# Interface swaps in a nanobody designed against a DUF3024 protein

The target is a DUF3024 domain-containing protein from Micromonosporaceae.

Target sequence: MADTLHRTTRVRVFDRAGPGTPTQKRRTRRPALADERAPEALIHLREALAPRPDTQVMDWMEWPVLWLELLGPDDARSTTPGLLHCGWLRWGSDGDLELRNPTAIVQWLTRWAPAATAAIAE

Starting nanobody sequence: QVQLQESGGGLVQPGGSLRLSCAASGSDFSRLHFGWYRQDPGKGRELVALIRSDGNPGYAGSVKGRFTISRDNAKNTVYLEMSSLKPEDTAVYYCNAFRGGFYGPRIDFWGQGTQVTVSS

Structure prediction before any mutation:
């Protein structure tokens, strides 16, 4: 996880439906709520997505409220973690990890992905 | 100010079942999230199960399929139903209530714990 975040050069934010998969009727993925490459945004994102060092792996019975598509150099797709309510991050098959500072992801979304902030209300 | 009181612990044989209760008072129960933690002597507390204010639950892998967390907002009570109990489940179980963490500082409240002992 830490290595993937460090290599991320672009992040795209999607609602619960996610980025989608191209089909014959739909030639492109769904539009993102935000699409950020700014170095400041990426630096703050890495901090906002950092798990607690002692996080336990949980299995929440909920679907993520947002998806964060992480892209590396040349827009190579690496992973798309899901943001859960109450400060948890679904990291693929590695399970659900508790964020060190969940307020930081709220602040990040407010600044760089304001269209997504309604999804984390409550 | 939230106060939590656990009950329902005891001695049980492996394969047995217990139901823990956590009675909450002193705040708006329906806006709180709850969790059950457990602790072996000399170790830190381990998160076992969580239930969000809207009723959505989460479980540690070691208890998934054996334990069920639930809440009854009318009775201001959270439950942990434990089945297929193993000696490894022996611990003091603590109820936790919390709010915040997204839109302000996280505030936690803790009960005093109830002993669960699984022994043949």
């Amino acid at each position: 996880m830490a290595d993937t975040l460090h290599r991320t050069t672009r992040v795209r934010v999607f609602d619960r439906a996610g980025p989608g998969t191209p089909t014959q009727k739909r030639r492109t993925r769904r539009p993102a709520l935000a699409d950020e490459r700014a170095p400041e945004a990426l630096i703050h994102l890495r901090e906002a997505l950092a798990p607690r060092p002692d996080t336990q792996v949980m299995d929440w019975m909920e679907w993520p409220v947002l998806w964060l598509e992480l892209l590396g150099p040349d827009d190579a797709r690496s992973t798309t973690p899901g943001l859960l309510h109450c400060g948890w991050l679904r990291w693929g098959s590695d399970g659900d990890l508790e964020l060190r500072n969940p307020t930081a992801i709220v602040q990040w979304l407010t600044r760089w992905a304001p269209a997504a902030t309604a999804a984390i209300a409550e | 100010q939230v106060q939590l009181q656990e009950s329902g612990g005891g001695l049980v044989q492996p394969g047995g079942s217990l139901r823990l209760s956590c009675a909450a008072s002193g705040s708006d129960f329906s806006r709180l999230h709850f969790g059950w933690y457990r602790q072996d002597p000399g170790k830190g507390r381990e998160l076992v199960a969580l239930i969000r204010s809207d009723g959505n639950p989460g479980y540690a892998g070691s208890v998934k399929g054996r334990f069920t967390i639930s809440r009854d907002n009318a009775k201001n009570t959270v439950y942990l139903e434990m089945s297929s109990l193993k000696p490894e489940d022996t611990a003091v179980y603590y109820c936790n209530a919390f709010r915040g963490g997204f839109y302000g500082p996280r505030i936690d409240f803790w009960g005093q714990g109830t002993q669960v002992t699984v022994s043949s």

All structures and outcomes described here are computed predictions, not experimental measurements.

## The CDR3 tip and the CDR2 strand

Step 1 makes G101S in CDR3 (each chain is numbered sequentially), where Gly101 grazes target Pro102 and Thr103. With this swap, the modelled complex seems more loosely bound, and the starting design remains the parent. The binder shifts, leaving Ser101 in faint contact with target Ile120 and Glu122 and taking its Leu47 and Leu50 off target Trp88. The loop may need a conformation that glycine adopts most easily.

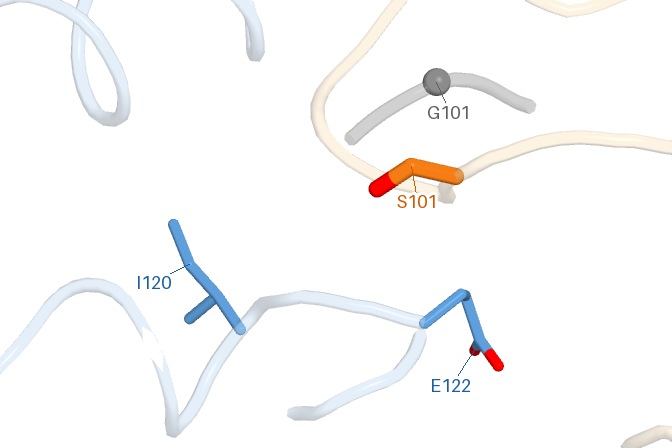
G101S near target Ile120 and Glu122, with the old binder laid onto the new pose; the old side chain is gray, the new one orange and target residues blue. These views use one predicted model apiece and draw its polar contacts as dashes; some don't hold up in repeat predictions, and the text doesn't count them.

Step 2 pairs R52L in CDR2 with Y103K in CDR3. Binder Arg52 forms a salt bridge with target Glu62, while Tyr103 lies against target Val106, Ala121 and Glu122. Our model suggests that the pair severely hinders recognition of the target. No reliable pose emerges, so the cause is uncertain, though lysine may be a poor substitute for a ring on this partly nonpolar surface.

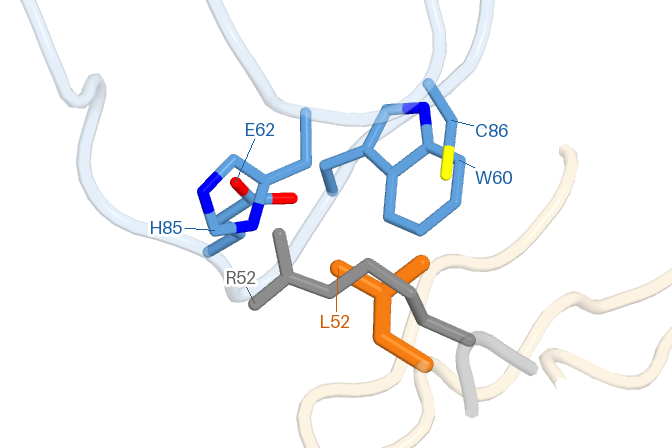
R52L beside target Trp60, Glu62, His85 and Cys86.

Step 3 combines Y59E and F102N. Binder Tyr59 pairs its backbone with target Asp59, and Phe102 nestles among target Cys86, Gly87, Pro102, Ile105 and Val106. Swap in both and the predicted binding ends up far weaker, without a dependable pose. Polar asparagine probably suits the hydrophobic patch poorly, and glutamate could be repelled by target Asp59.

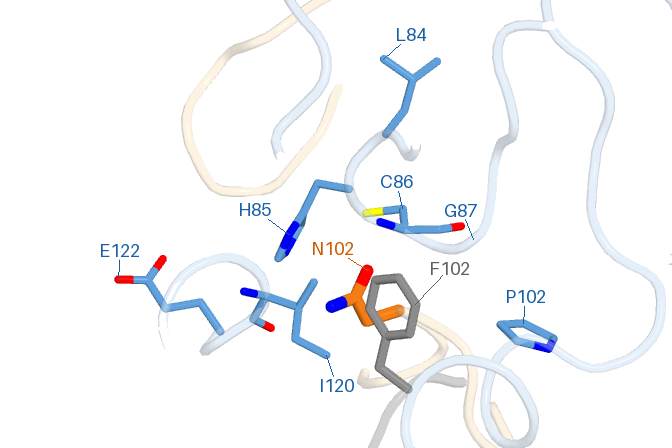
F102N, laid onto the earlier design's pose, near target Cys86, Gly87, Pro102 and Ile120.

Step 4 makes R52A and F102L, replacing the arginine that meets target Glu62, His85 and Cys86 and the ring on the hydrophobic patch. Once they are introduced, the predicted interaction strengthens, and this variant becomes the parent. Ala52 rests on target Trp60, Leu102 keeps target Pro102 and Val106, and binder Phe98 reaches target Cys86. A shorter residue at 52 may let the surfaces fit better, although this step alone cannot separate the swaps.

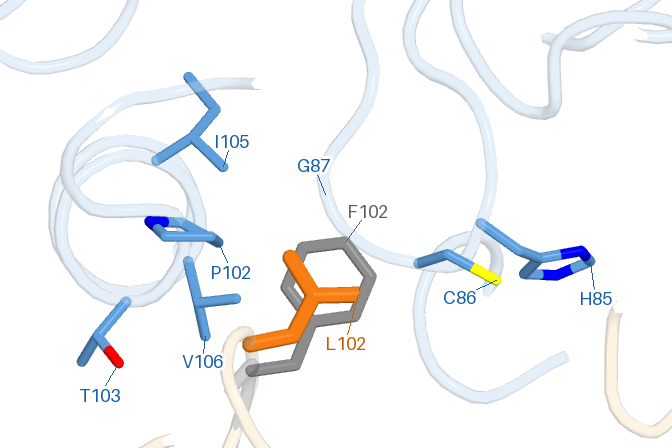
F102L among target Cys86, Pro102, Ile105 and Val106.

## CDR2 along target residues 58 to 61

Step 5 makes G58Y, where binder Gly58 skims the target from Met58 to Met61. With tyrosine here, the modelled complex seems much more loosely bound. The binder cannot be placed with confidence. Its residues 57 and 59 both hydrogen-bond to the target backbone in the parent, so a large ring between them probably lacks room.

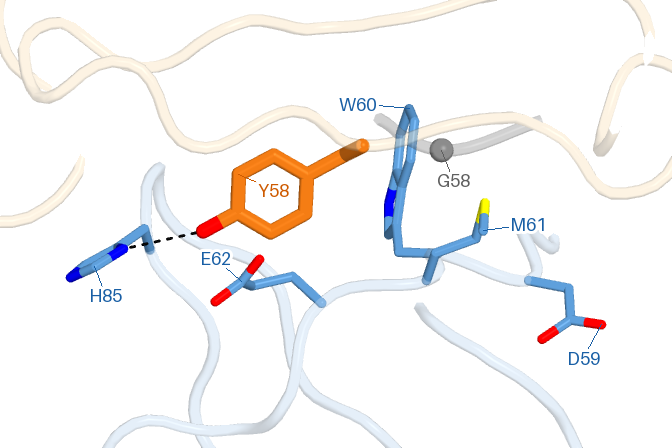
G58Y next to target Asp59, Trp60 and Met61.

Step 6 joins Y59V with G101Y in CDR3. Binder Tyr59 bonds to the backbone of target Asp59 and touches target Met61, while Gly101 in this parent makes backbone hydrogen bonds to target Thr103. Our model suggests that these swaps greatly impair recognition, and it offers no trustworthy pose. Bulk at 101 may disrupt the close backbone approach, in keeping with step 1, but valine could contribute.

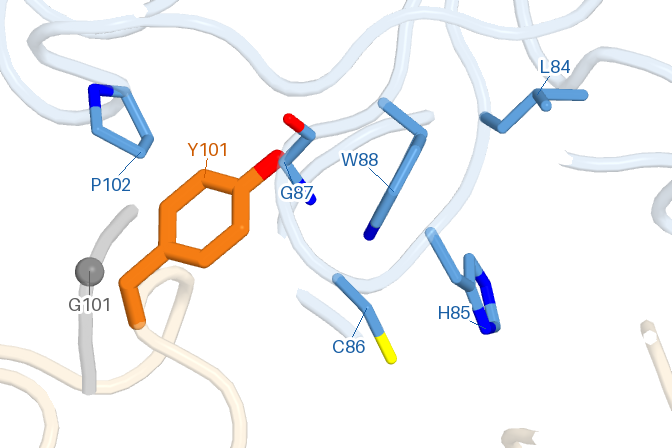
G101Y near target His85, Cys86, Trp88 and Pro102.

Step 7 introduces P57I and Y59H. Binder Pro57 and Tyr59 pair with the backbones of target Met61 and Asp59, respectively, and both lean on that methionine. Swap them and the nanobody ends up a much weaker binder in the prediction. The backbone bonds survive and Ile57 still touches target Met61, though His59 does not. This small change hardly explains the drop; losing proline's rigidity may matter.

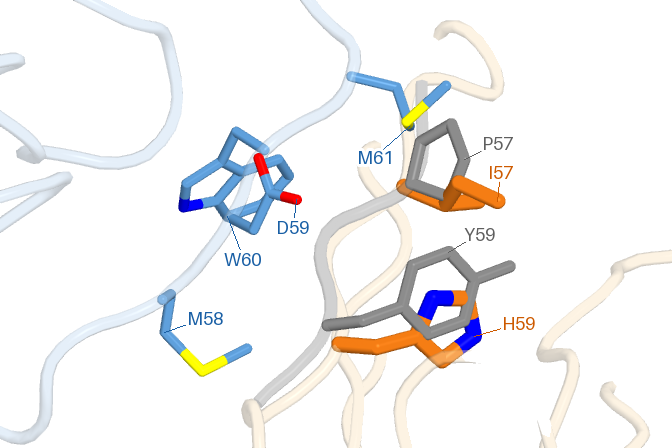
P57I and Y59H along target Met58, Asp59, Trp60 and Met61.

## The hydrophobic patch and the target's C-terminus

Step 8 makes the reversion L102F, at a leucine touching target Pro102 and Val106. Once the ring is restored, the computed interaction strengthens, giving a new parent. Phe102 additionally reaches target Leu83, Gly87, Ile105 and Ile120, and binder His33 and Tyr103 gain hydrogen bonds to target Glu122. The ring probably fills the patch more completely than leucine. Since this parent differs from the start only by R52A, that swap is also favorable by itself.

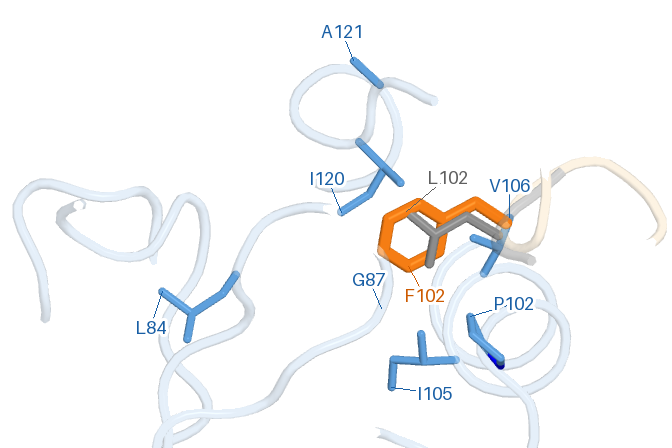
L102F among target Gly87, Pro102, Ile105, Val106 and Ile120.

Step 9 makes A52R, D54N and G100F. Binder Ala52 contacts target Trp60 and His85, Asp54 sits near the like charge of target Glu62, and Gly100 brushes target Glu122. With these swaps, the predicted complex seems more loosely bound. Arg52 regains its salt bridge and Phe100 meets target Cys86, Gly87 and Pro102, but binder Gly101 loses its backbone pairing with target Thr103. The added bulk may displace CDR3 enough to outweigh the new contacts.

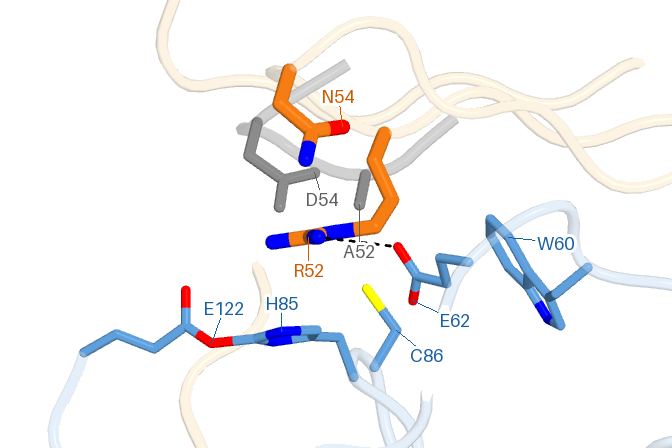
A52R and D54N near target Trp60, Glu62, His85 and Cys86.

Step 10 combines G101T and Y103N. Binder Gly101 bonds to target Thr103, while Tyr103 covers target Val106, Ile120 and Glu122 and hydrogen-bonds to the backbones of target Thr117 and Ile120. Our model suggests that the combination hinders recognition. Thr101 finds target Cys86 and Glu122, but Asn103 scarcely reaches the target. The new contacts apparently fail to make up for the lost ring and backbone pairing.

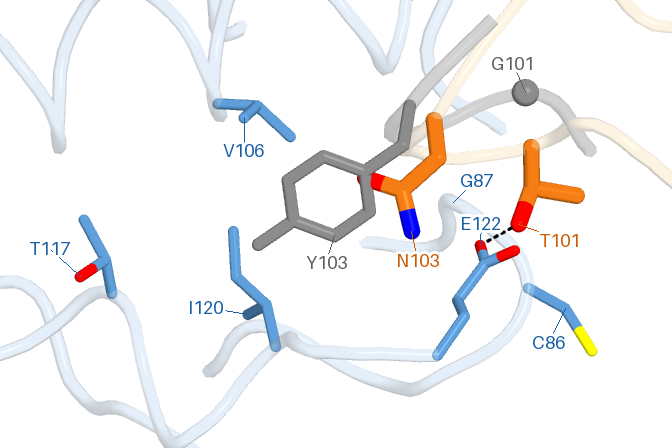
Y103N and G101T with target Cys86, Val106, Ile120 and Glu122.

Step 11 makes H33R, G101Y and Y103L. His33, in CDR1, touches target Cys86 and bonds to the backbone of target Glu122; binder Gly101 and Tyr103 hold the contacts just described. Swap in all three and the expected binding ends up far weaker. With no credible pose to inspect, the cause stays open, although G101Y is shared with the large loss in step 6.

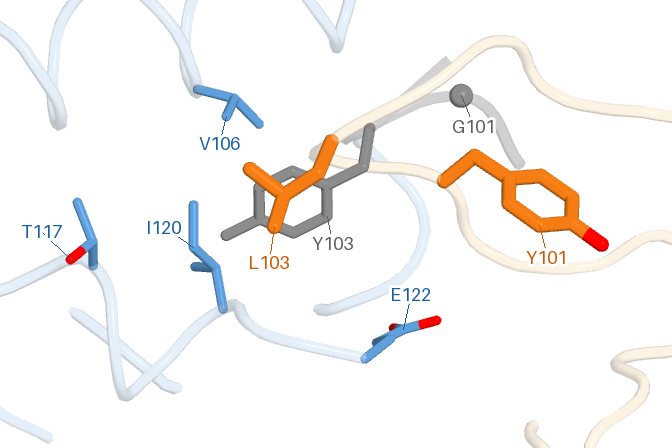
G101Y and Y103L near target Val106, Thr117, Ile120 and Glu122.

Step 12 introduces G100D and F102K, replacing the glycine near target Glu122 and the ring on the hydrophobic patch. Once these charges are in place, the modelled interaction weakens sharply. Asp100 lies near the negative charge of target Glu122, while Lys102 keeps packing only against target Val106 and bonds to the backbone of target Ile120. Repulsion and lost nonpolar contact plausibly both contribute.

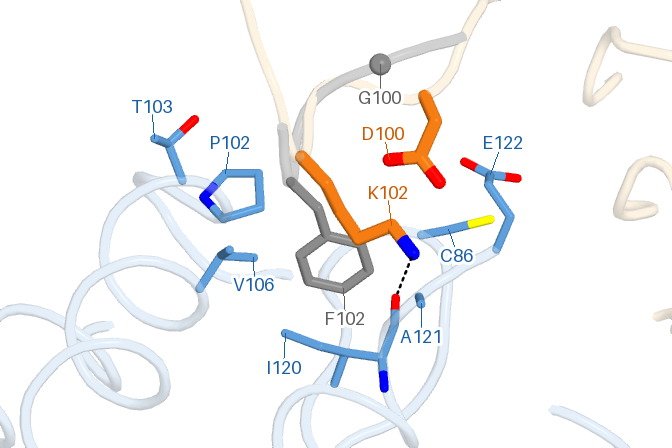
F102K and G100D beside target Pro102, Val106, Ile120 and Glu122.

## The tryptophan surface and neighboring loops

Step 13 pairs L50A with G100T. Leu50, in CDR2, rests against target Met58, Trp60 and Trp88, while binder Gly100 has little contact. With both swaps, the modelled complex seems about as tightly bound, and the parent is kept. Ala50 retains only target Trp60, whereas Thr100 hydrogen-bonds to the backbones of target His85 and Cys86. A gain at one site may offset a loss at the other.

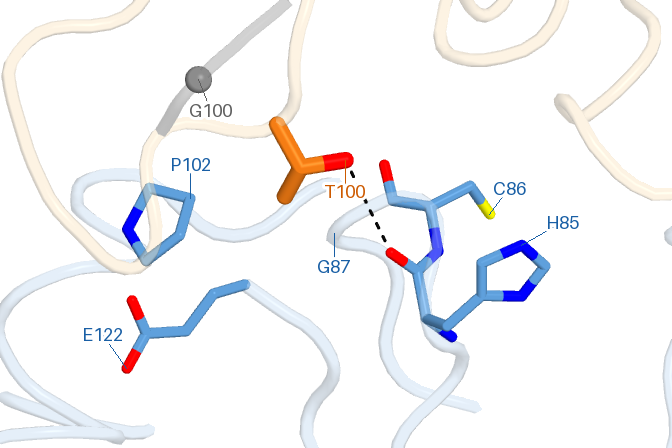
G100T next to target His85, Cys86 and Pro102.

Step 14 makes G58I, F102L and Y103N. Binder Gly58 lies close to the target strand around Trp60, and both CDR3 rings contact target Val106 and Ile120. Our model suggests that this set strongly hinders recognition, leaving the pose unresolved. Crowding at 58 and reduced aromatic packing would fit steps 5, 8 and 10, but their shares are unknown.

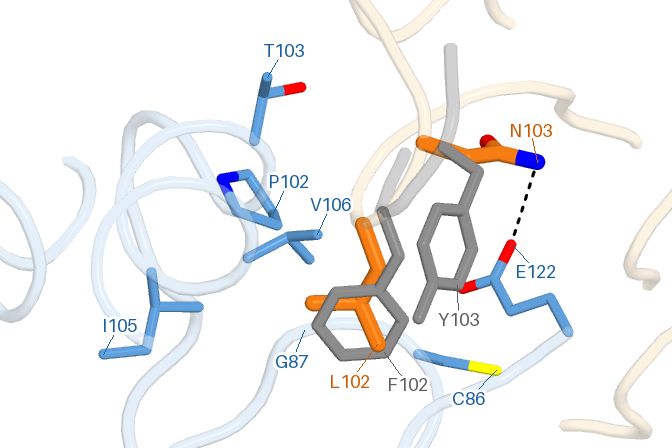
F102L and Y103N near target Pro102, Ile105, Val106 and Glu122.

Step 15 combines H33Y and P57M. Binder His33 contacts target Cys86 and Glu122, and Pro57 sits against target Met61. Swap in the pair and the design ends up a much weaker predicted binder. Tyr33 keeps only target Cys86, and Met57 holds the backbone bond to target Met61 without the packing. As in step 7, proline may be helping to shape CDR2, though the larger ring at 33 could also be responsible.

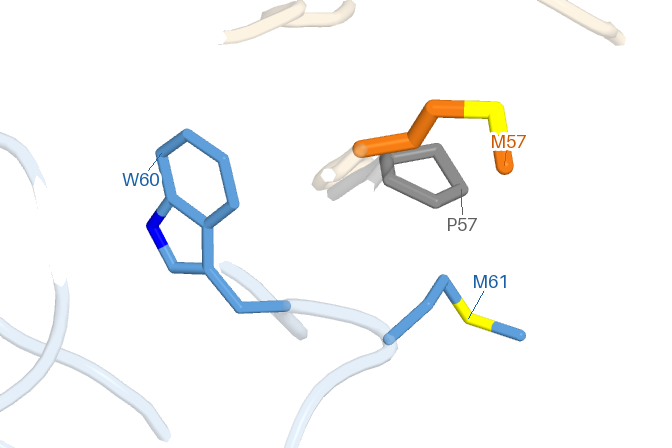
P57M beside target Trp60 and Met61.

Step 16 makes A52H, D54N and G58A, all in CDR2. Binder Ala52 touches target Trp60 and His85, Asp54 faces target Glu62, and Gly58 grazes the target strand. Once these swaps are introduced, the predicted interaction strengthens, and all are carried forward. His52 adds contact with target Cys86 and bonds to the backbone of target Glu122, a bond that binder His33 gives up. Asn54 removes a like-charge pairing, and Ala58 settles against target Met58 and Trp60. Modest filling and reduced repulsion may both help, but no swap is isolated.

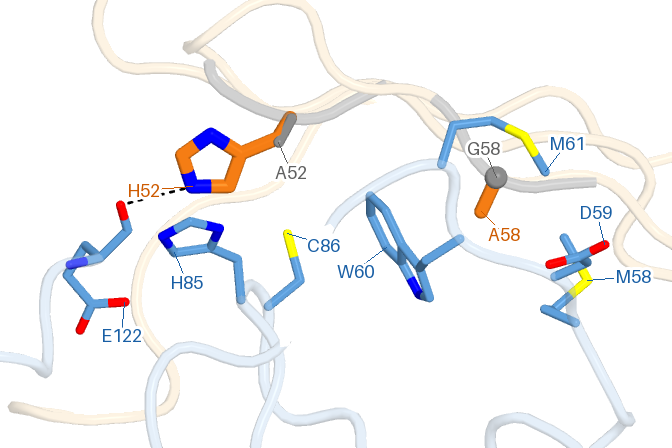
A52H and G58A with target Met58, Trp60, His85, Cys86 and Glu122.

## The surface around binder position 103

Step 17 introduces L50I, Y103D and G104N. Binder Leu50 touches target Trp60 and Trp88, Tyr103 covers target Val106, Ile120 and Glu122, and Gly104 brushes target Thr103 and Glu122. With these swaps, the computed complex seems far more loosely bound. Ile50 loses target Trp88, Asp103 only grazes target Val106, and Asn104 finds no lasting partner. Binder Gly101 also loses its bonds to target Thr103. Trading a ring for an acid near the acidic C-terminus probably contributes.

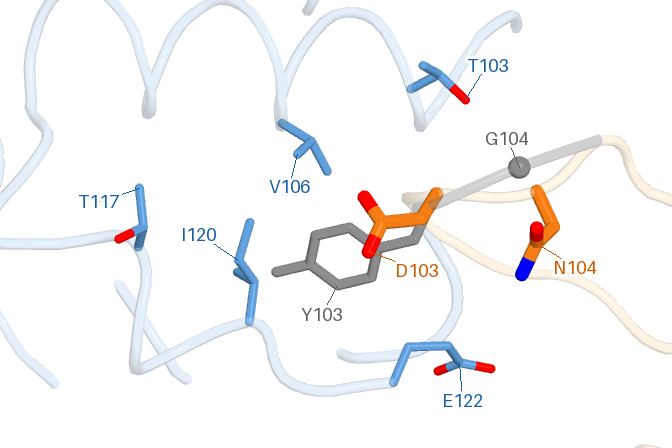
Y103D and G104N near target Thr103, Val106, Ile120 and Glu122.

Step 18 makes N54T, P57R and Y103W. Binder Asn54 lightly touches target Glu62 and His85, Pro57 rests on target Met61, and Tyr103 spans target Val106, Ile120 and Glu122. Our model suggests that these swaps leave recognition about the same, so the parent stays. Trp103 preserves the tyrosine's contacts and adds target Thr117, Arg57 keeps only the backbone bond, and Thr54 remains peripheral. Another aromatic thus seems acceptable at 103, and proline is not indispensable at 57 in this combination.

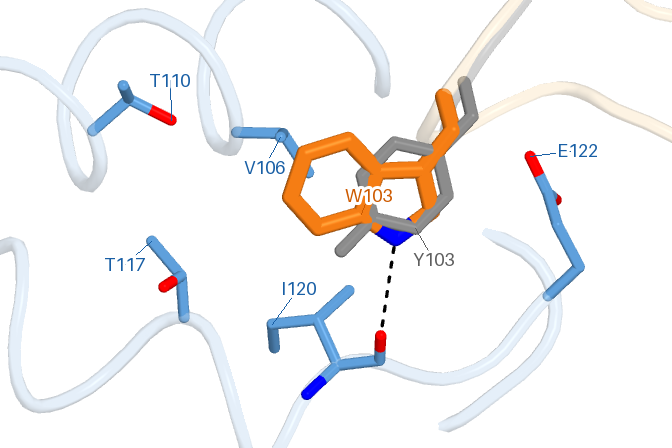
Y103W among target Val106, Thr117, Ile120 and Glu122.

## The whole interface

The best design comes from step 16 and differs from the start by R52H, D54N and G58A. It is predicted to bind far better than the start, with a confidently modelled interface.

Final nanobody sequence: QVQLQESGGGLVQPGGSLRLSCAASGSDFSRLHFGWYRQDPGKGRELVALIHSNGNPAYAGSVKGRFTISRDNAKNTVYLEMSSLKPEDTAVYYCNAFRGGFYGPRIDFWGQGTQVTVSS

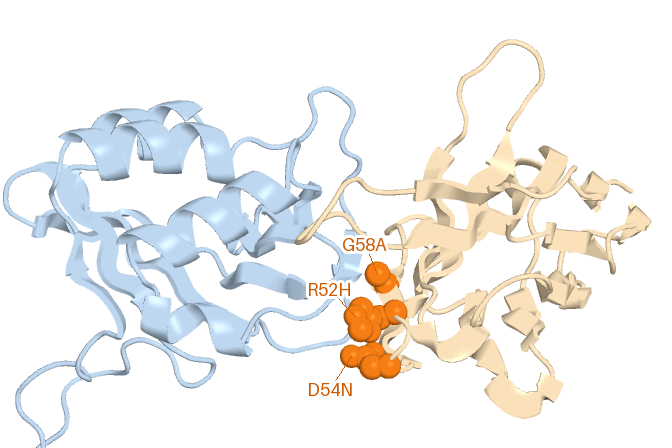
The whole final complex, with the target pale blue, the binder pale orange and side chains that differ from the start as orange spheres.

In CDR3, the predictions favor a glycine followed by two aromatics. Gly101 pairs with the backbone of target Thr103, and every variant replacing it fares worse. Phe102 suits the patch around target Pro102, Ile105, Val106 and Ile120 better than leucine does. Tyrosine, or apparently tryptophan, at 103 covers target Val106 and the C-terminal segment.

In CDR2, they favor backbone pairing from binder positions 57 and 59 to target Met61 and Asp59, with a small residue at 58. Proline and tyrosine are the safest choices seen at 57 and 59, and the best combination has His52, neutral Asn54 and Ala58. Binder Leu47 and Leu50 supply nonpolar contact around target Trp88. Binder Lys64 and Arg106 form salt bridges with target Asp59 and Glu98, though no step tests their value.

The predictions argue against bulky residues at binder position 58, any side chain at 101, nonaromatic replacements at 102 and 103, and probably acids facing target Glu62 or Glu122. Much of this evidence comes from combined swaps. Even a salt bridge need not pay: alanine at 52 outperforms the arginine that pairs with target Glu62, which suggests that close fit matters more at this site.